Q: The target is LfgN from Enterovibrio, and the binder is an 83-residue miniprotein. The structures and binding outcomes discussed here are all computed, read from how a model scores the interface, and none has been measured.
Target sequence: MESAAPQRIQYFLRSMSNDVKAYNKLLSLLKQQKSLYTERDGKANEANIRLQAPLLQQLRRTSTERMECLISLGLPANEDGVAQLMRELPEKIAAQANLQWTSLHQLILECQEYSANSGHESATFHELARQMTQTDTPQQASPL
Starting binder sequence: SIDELMDGLSPEERKIARKLLKENEKMMKKARKLYKKYKKKNKGDDDDDDDLEKVLQYLDIAFEYLVGLFIFFLIIKARRAAQ

Backbone model:
Amino acid sequence: MESAAPQRIQYFLRSMSNDVKAYNKLLSLLKQQKSLYTERDGKANEANIRLQAPLLQQLRRTSTERMECLISLGLPANEDGVAQLMRELPEKIAAQANLQWTSLHQLILECQEYSANSGHESATFHELARQMTQTDTPQQASPL
Amino acid sequence: SIDELMDGLSPEERKIARKLLKENEKMMKKARKLYKKYKKKNKGDDDDDDDLEKVLQYLDIAFEYLVGLFIFFLIIKARRAAQ
């Protein structure tokens, strides 16, 4: 079987960068939603939630696919697996990849904070954040 | 290390790798410059999201050059192993 490792690594790295942009858009929508809720604009709030939906769908899918990439590379589907993958990259590439990974984690936490005010997708962000920081929790099954 | 990987390349291959690194640096400079401009503005609730969105676009392009360089090194390593 030909090695598909370059393609899996490429997807892992590219999806991180795309997801940073998606989380930034989502965070902007969540901040706007907090303002709309304070002003009691229900129609604008419903439109805002509709704009969030495709972003959330993407972020759930790509998070699962990154875990699958780690498994296919023979790595644990957790933070330790990500760290092992980064060690396989040349130093300059690993440094920028780690910046993207850290940015993802920070953006998820910010989204989680703002979503608690609306109450509608808080569980999703909690799960996404948990997937990124799971390291020594063998009793807890993979989120999927 | 990058230096060790570069030493293992032919002159033609090294030229390609240097171009990818140069393009990465070019995009990173654009991203940093625009990010400094973004941070000097007030909160950005006036839809300065356009500047931040552009910063993220520059970072995405910069990162793609590095992903390409990584794949390039892997292809060359595989080719050498086959010889």
Take Glu25, on the binder's helix 2, which has no steady contact with the target. Does aspartate in place of Glu25 improve binding, or is it a liability?

A: It is predicted to improve binding, so this mutant becomes the parent sequence. Asp25 forms a salt bridge with the target's Lys92, where Glu25 made no lasting contact. Both side chains are acidic, so the gain probably comes from the shorter one being better placed to meet the lysine. One small contact is lost elsewhere, between the binder's Ile71 and the target's Pro6.

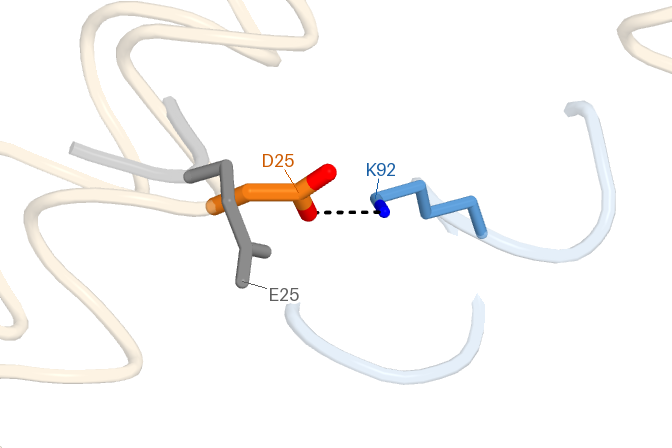
Aspartate (orange) in place of the binder's Glu25 (gray), with the target's Lys92 in blue. Here and below, any dashes link polar atoms that lie close in one sampled model; the text counts only contacts that most of the models share.

Q: Next, Glu64 on helix 3, which pairs with the target's Arg14. Is binding tighter or looser after aspartate in place of Glu64?

A: Looser, according to the prediction, and the parent sequence stays as it was. The contacts don't really explain why. Asp64 keeps the salt bridge with the target's Arg14 and also rests against it. Nearby, the binder's Leu56, Val67 and Ile71 each pick up a contact, while Phe63 loses its touch on the target's Ser17.

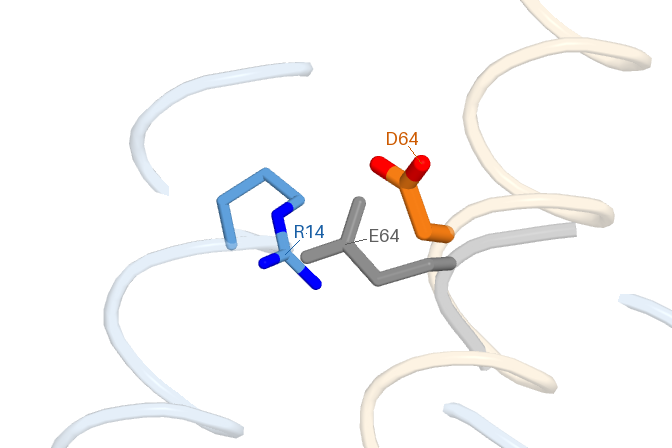
Aspartate in place of the binder's Glu64, beside the target's Arg14.

Q: Phe63, also on helix 3, sits against the target's Leu13, Ser17, Gln96, Ala97 and Gln100. Could tryptophan in place of Phe63 weaken the interaction with the target?

A: Yes, and the predicted loss is large, so the substitution is dropped. On paper Trp63 gains contacts: it keeps all of Phe63's, reaches the target's Ile93, and its side chain hydrogen-bonds to the backbone of the target's Leu13. But the hydrogen bond between the binder's Asn24 and the target's Gln96 disappears. A likely reading is that the larger ring crowds a spot that phenylalanine already fills.

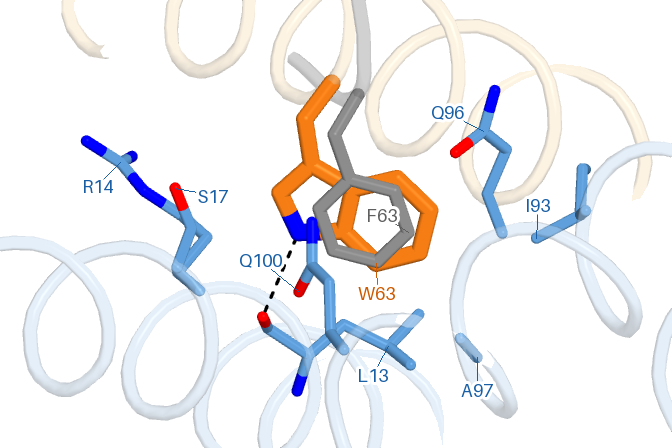
Tryptophan in place of the binder's Phe63, among the target's Leu13, Arg14, Ser17, Ile93, Gln96, Ala97 and Gln100.

Q: Met28 on helix 2 lies against the target's Gln96. Would the mutant with histidine in place of Met28 bind more weakly than the parent sequence, or more strongly?

A: More weakly, most likely, and by a wide predicted margin; the parent sequence is unchanged. His28 makes only slight contact with the target's Gln96, and the binder's Asn24 loses its hydrogen bond to that same glutamine. The probable reason is that a polar ring replaces methionine's long, greasy chain and no longer covers Gln96.

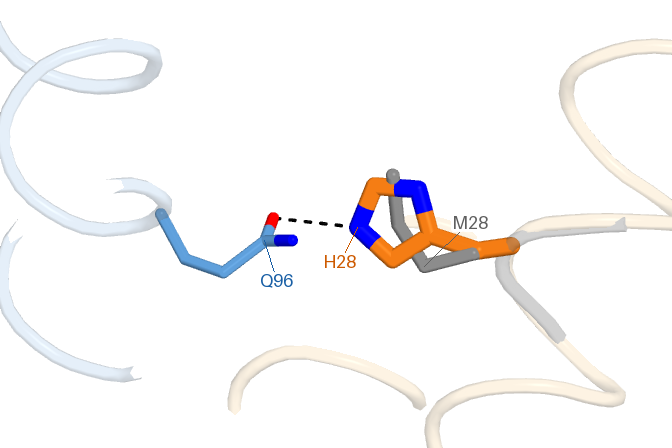
Histidine in place of the binder's Met28, near the target's Gln96.

Q: Ala81 is near the end of helix 3, away from the target. Does tyrosine in place of Ala81 improve binding, or is it a liability?

A: It's a predicted liability, and it isn't carried forward. Neither Ala81 nor Tyr81 has a steady contact with the target, and no other contact changes, so the interface offers no explanation for the drop.

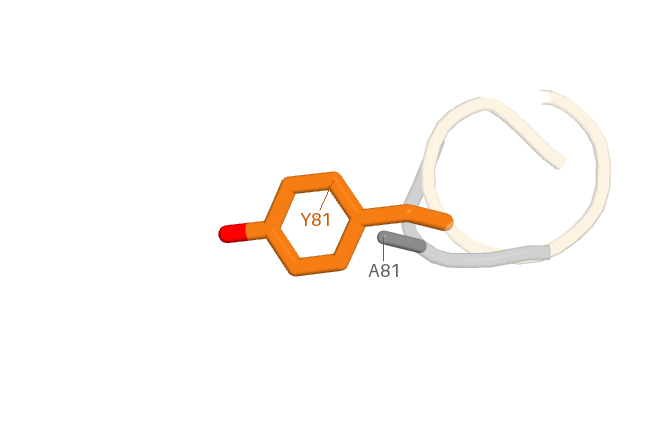
Tyrosine in place of the binder's Ala81, with no target residue close enough to draw.

Q: Asp60 sits mid-interface on helix 3, with a hydrogen bond to the target's Ser17 and a salt bridge to its Lys21. Tighter or looser binding after alanine in place of Asp60?

A: Tighter, and by a large predicted margin, so this mutant is the new parent sequence. Ala60 gives up both polar contacts and rests against the target's Ser17 and Val20 instead. The binder's Glu64 now pairs with the target's Lys21, so that lysine still has an acidic partner. The gain may come from no longer burying a charge beside Val20. It arrives despite lost contacts at the binder's Leu5 and Leu56.

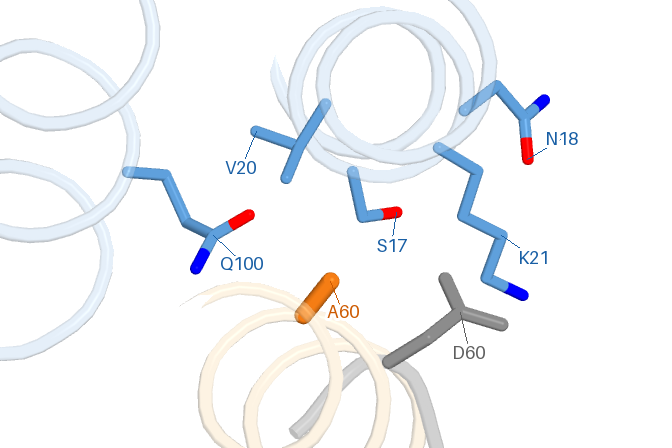
Alanine in place of the binder's Asp60, with the target's Ser17, Asn18, Val20, Lys21 and Gln100.

Q: With Ala60 in place, Glu64 has a new partner in the target's Lys21. Could aspartate in place of Glu64 weaken the interaction now?

A: Unlikely; binding is predicted to stay about the same, and the parent sequence keeps Glu64. Asp64 holds the salt bridge to the target's Lys21 and exchanges Glu64's packing on Ser17 for a hydrogen bond to it. Either acid seems able to serve the lysine here, whereas the same substitution was predicted to cost binding before Asp60 was replaced.

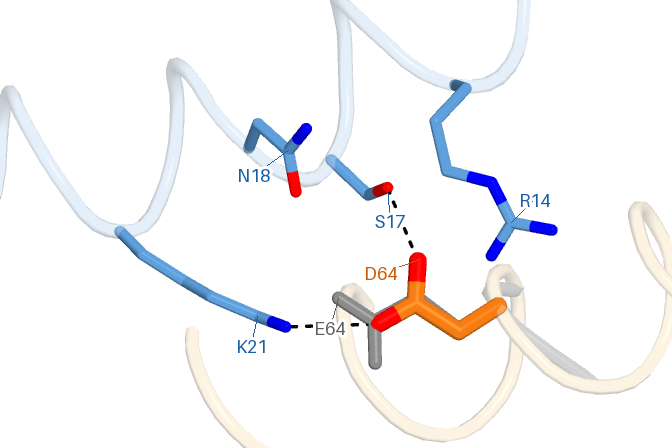
Aspartate in place of the binder's Glu64, near the target's Arg14, Ser17, Asn18 and Lys21.

Q: Tyr38 lies toward the end of helix 2, clear of the target. Would the mutant with arginine in place of Tyr38 bind more weakly than the parent sequence, or more strongly?

A: Probably neither; the two are predicted to be roughly equal, and Tyr38 stays. Neither side chain has a steady contact with the target, which fits the lack of any real change.

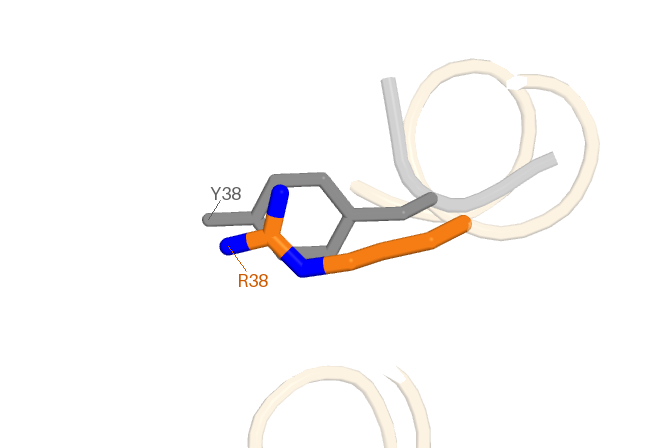
Arginine in place of the binder's Tyr38, with no target residue close enough to draw.

Q: Leu59 on helix 3 meets the target's Gln100 through a backbone hydrogen bond. Does serine in place of Leu59 improve binding, or is it a liability?

A: Neither; it's predicted to be neutral, and the parent sequence keeps leucine. The backbone hydrogen bond survives, and the serine side chain adds another to the same glutamine. That extra bond may do no more than offset the loss of leucine's greasy bulk.

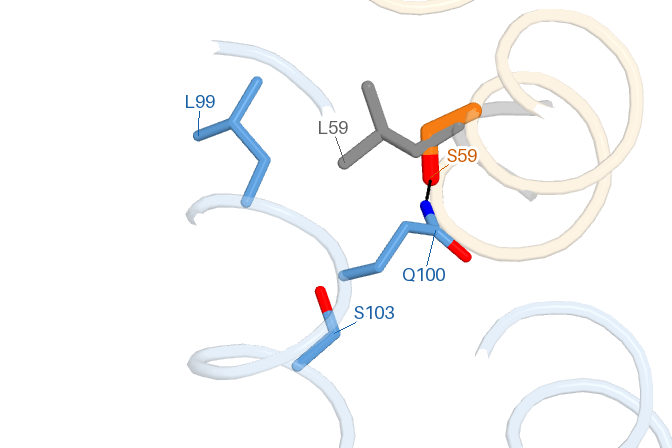
Serine in place of the binder's Leu59, with the target's Leu99, Gln100 and Ser103.

Q: Glu53, near the start of helix 3, also uses its backbone, hydrogen-bonding to the target's Asn24. Tighter or looser binding after serine in place of Glu53?

A: Neither, really, by the prediction, so Glu53 remains. The backbone bond to the target's Asn24 is kept, and Ser53 adds a side-chain hydrogen bond to the same residue. The added bond brings no clear gain.

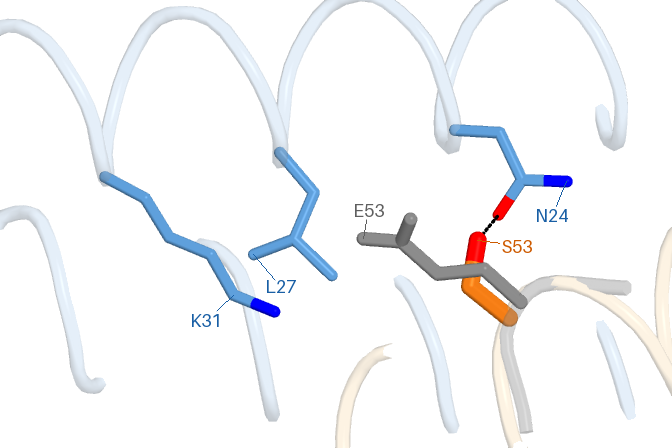
Serine in place of the binder's Glu53, near the target's Asn24, Leu27 and Lys31.

Q: Leu74, further along helix 3, rests on the target's Pro6. Could methionine in place of Leu74 weaken the interaction?

A: Unlikely; it should stay similar, on the model's reading, and leucine is retained. Met74 still covers the target's Pro6, as might be expected when one greasy side chain replaces another. The binder's Phe70 loses a contact with the target's Ile93, without any clear predicted cost.

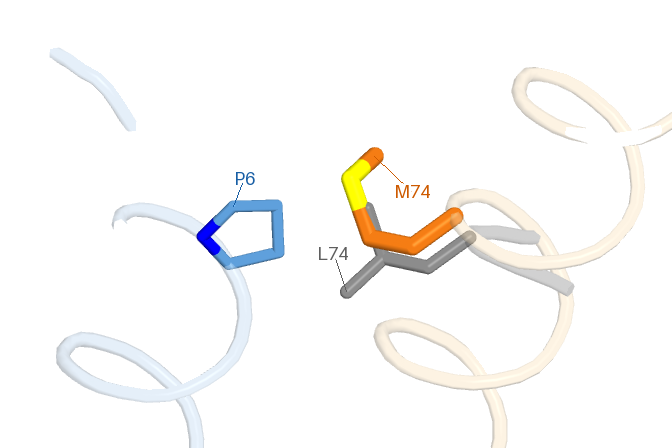
Methionine in place of the binder's Leu74, against the target's Pro6.

Q: Phe70 itself, on helix 3, packs against the target's Ile9, Leu13, Leu89 and Ile93. Would the mutant with tryptophan in place of Phe70 bind more weakly than the parent sequence, or more strongly?

A: Roughly the same, as predicted, so phenylalanine stays. Trp70 keeps the target's Ile9, Leu89 and Ile93, loses Leu13, and reaches Pro6 and Gln10. This greasy patch seems to have room for either aromatic ring, unlike the site around Phe63.

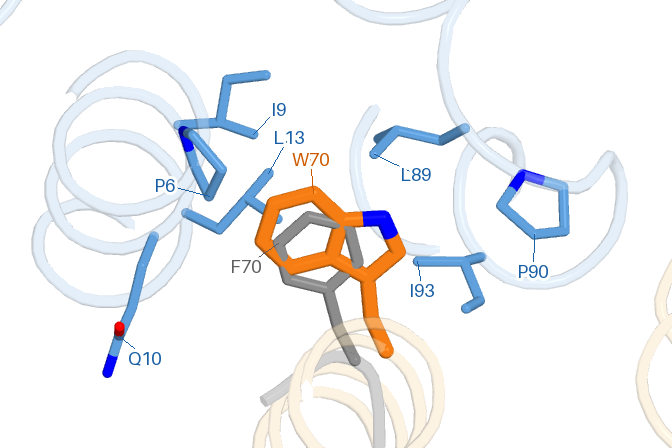
Tryptophan in place of the binder's Phe70, among the target's Pro6, Ile9, Gln10, Leu13, Leu89, Pro90 and Ile93.

Q: Gln57 on helix 3 only grazes the target's Asn24. Does glutamate in place of Gln57 improve binding, or is it a liability?

A: Neither, by prediction; the parent sequence keeps glutamine. Glu57 is much the same size and makes the same faint contact with the target's Asn24. Adding a negative charge at this edge appears to matter little.

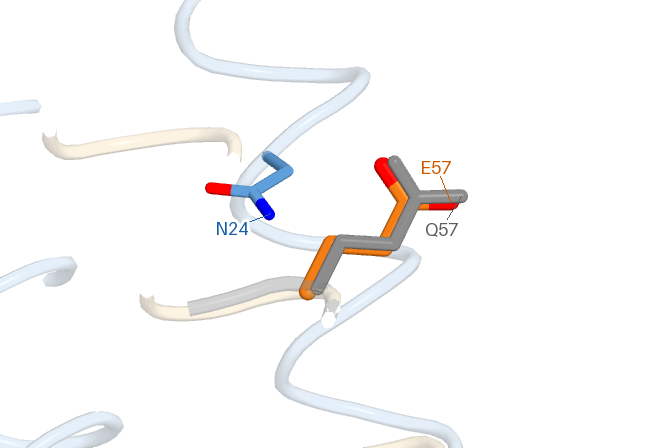
Glutamate in place of the binder's Gln57, near the target's Asn24.

Q: Val67 on helix 3 packs on the target's Leu13 and Arg14. Tighter or looser binding after leucine in place of Val67?

A: Looser, the prediction says, so valine stays. Leu67 still touches the target's Leu13 and Arg14, but its neighbours suffer: the binder's Ala60 loses the target's Ser17 and Val20, and Glu64 loses its packing on Ser17. Leucine's extra bulk may be pushing these close-fitting residues out of place.

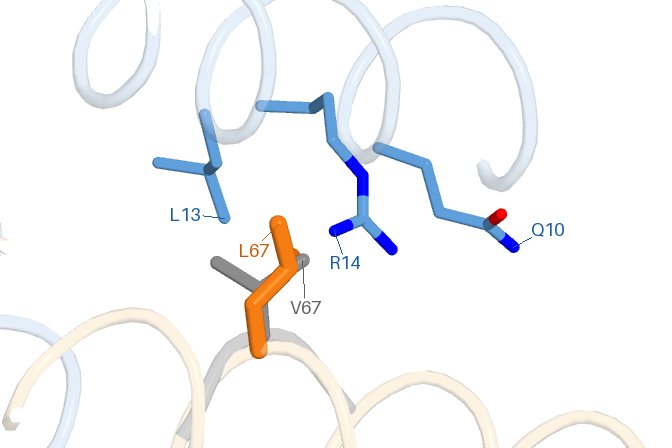
Leucine in place of the binder's Val67, with the target's Gln10, Leu13 and Arg14.

Q: Back to position 60, where Ala60 rests on the target's Ser17 and Val20. Could serine in place of Ala60 weaken the interaction?

A: Unlikely; predicted binding is about the same, and alanine is kept. Ser60 still packs on the target's Ser17, loses Val20, and gains a hydrogen bond to Gln100. Both side chains are small and uncharged, which may be what this spot needs most.

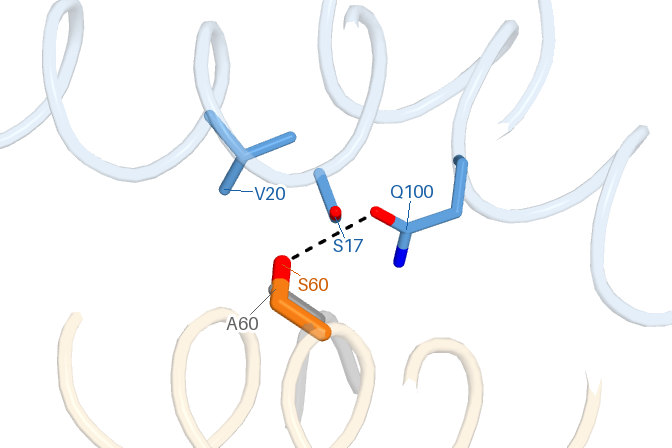
Serine in place of the binder's Ala60, near the target's Ser17, Val20 and Gln100.

Q: And Glu53 again, this time with a residue that often disturbs helices. Would the mutant with proline in place of Glu53 bind more weakly than the parent sequence, or more strongly?

A: Probably neither; the model puts them level, and Glu53 stays. The backbone hydrogen bond to the target's Asn24 is still there. Proline may be tolerated because the position is so close to the start of the helix.

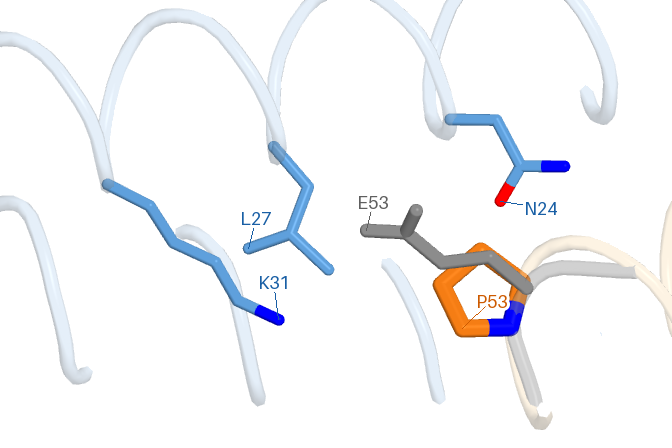
Proline in place of the binder's Glu53, near the target's Asn24, Leu27 and Lys31.

Q: Glu64 now packs on the target's Ser17 and pairs with its Lys21. Does phenylalanine in place of Glu64 improve binding, or is it a liability?

A: A liability, in the model's prediction, and it is set aside. Phe64 cannot form the salt bridge to the target's Lys21, and it makes only passing contact with Ser17. A new backbone hydrogen bond from the binder's Ala60 to Ser17 doesn't make up the difference. Losing the charge that answers the lysine is the likely reason.

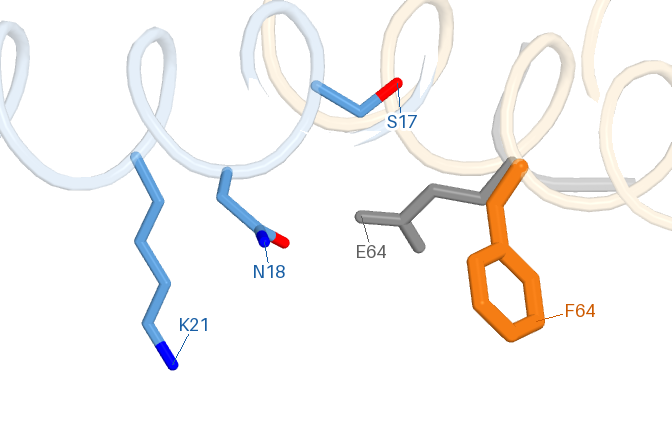
Phenylalanine in place of the binder's Glu64, near the target's Ser17, Asn18 and Lys21.

Q: Met28 still covers the target's Gln96, with Lys92 close by. Tighter or looser binding after glutamate in place of Met28?

A: Looser, as predicted, so methionine remains. Glu28 comes near the target's Lys92 and Gln96 but makes no firm contact with either, and no salt bridge forms. As with histidine, a polar side chain probably can't replace methionine's greasy cover.

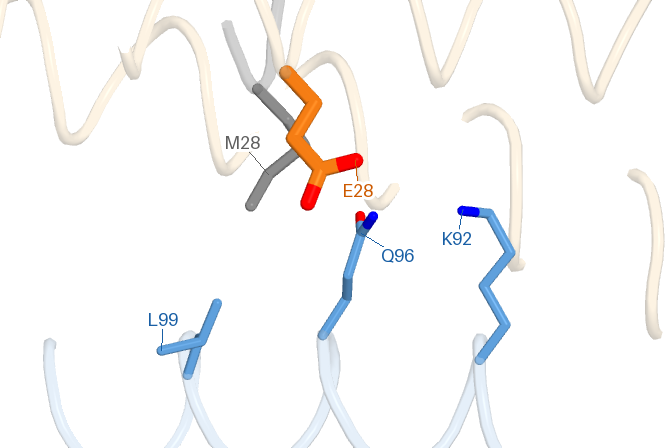
Glutamate in place of the binder's Met28, near the target's Lys92, Gln96 and Leu99.

Q: Which sequence is the overall best, and how does it compare with the start?

A: It is the parent sequence carrying two substitutions, aspartate in place of Glu25 and alanine in place of Asp60. It is predicted to bind far better than the starting design, with most of that gain arriving at position 60.
Final binder sequence: SIDELMDGLSPEERKIARKLLKENDKMMKKARKLYKKYKKKNKGDDDDDDDLEKVLQYLAIAFEYLVGLFIFFLIIKARRAAQ

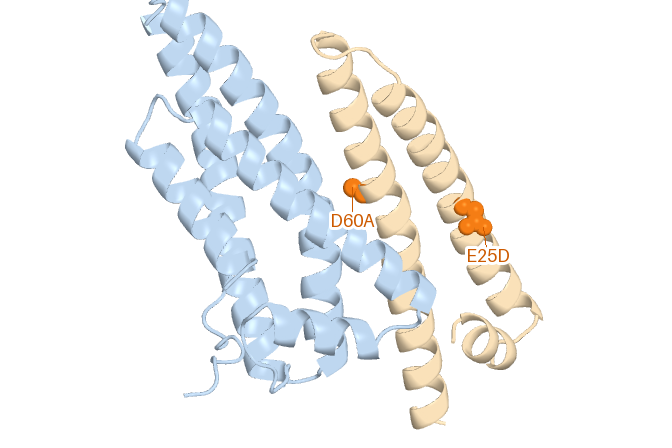
The whole final complex, with the target in pale blue, the binder in pale orange, and the side chains at positions 25 and 60 as orange spheres.

Q: So what does this target want from a binder?

A: The predictions favor a greasy helix 3 edged with well-placed acids. Phe63, Val67, Phe70 and Leu74 cover the target's greasy surface. Position 63 favors phenylalanine over tryptophan, and 67 favors valine over leucine, so extra bulk is best avoided at both. Position 70 accepts either aromatic ring, and 74 accepts leucine or methionine.

On helix 2, position 28 favors methionine over histidine or glutamate, and position 25 favors aspartate, which reaches the target's Lys92. Position 60 favors something small and uncharged, alanine or serine, over aspartate. Position 64 favors an acid facing the target's Lys21; glutamate and aspartate look equal there, though only once Asp60 is gone.

Positions 53 and 59 hold on through their backbones and tolerate the changes tried, as do 38 and 57 at or beyond the edge. Tyrosine at position 81 is best avoided, though the contacts don't say why. A longer list of contacts is no guarantee either: tryptophan at 63 gained several and was still predicted to bind far worse.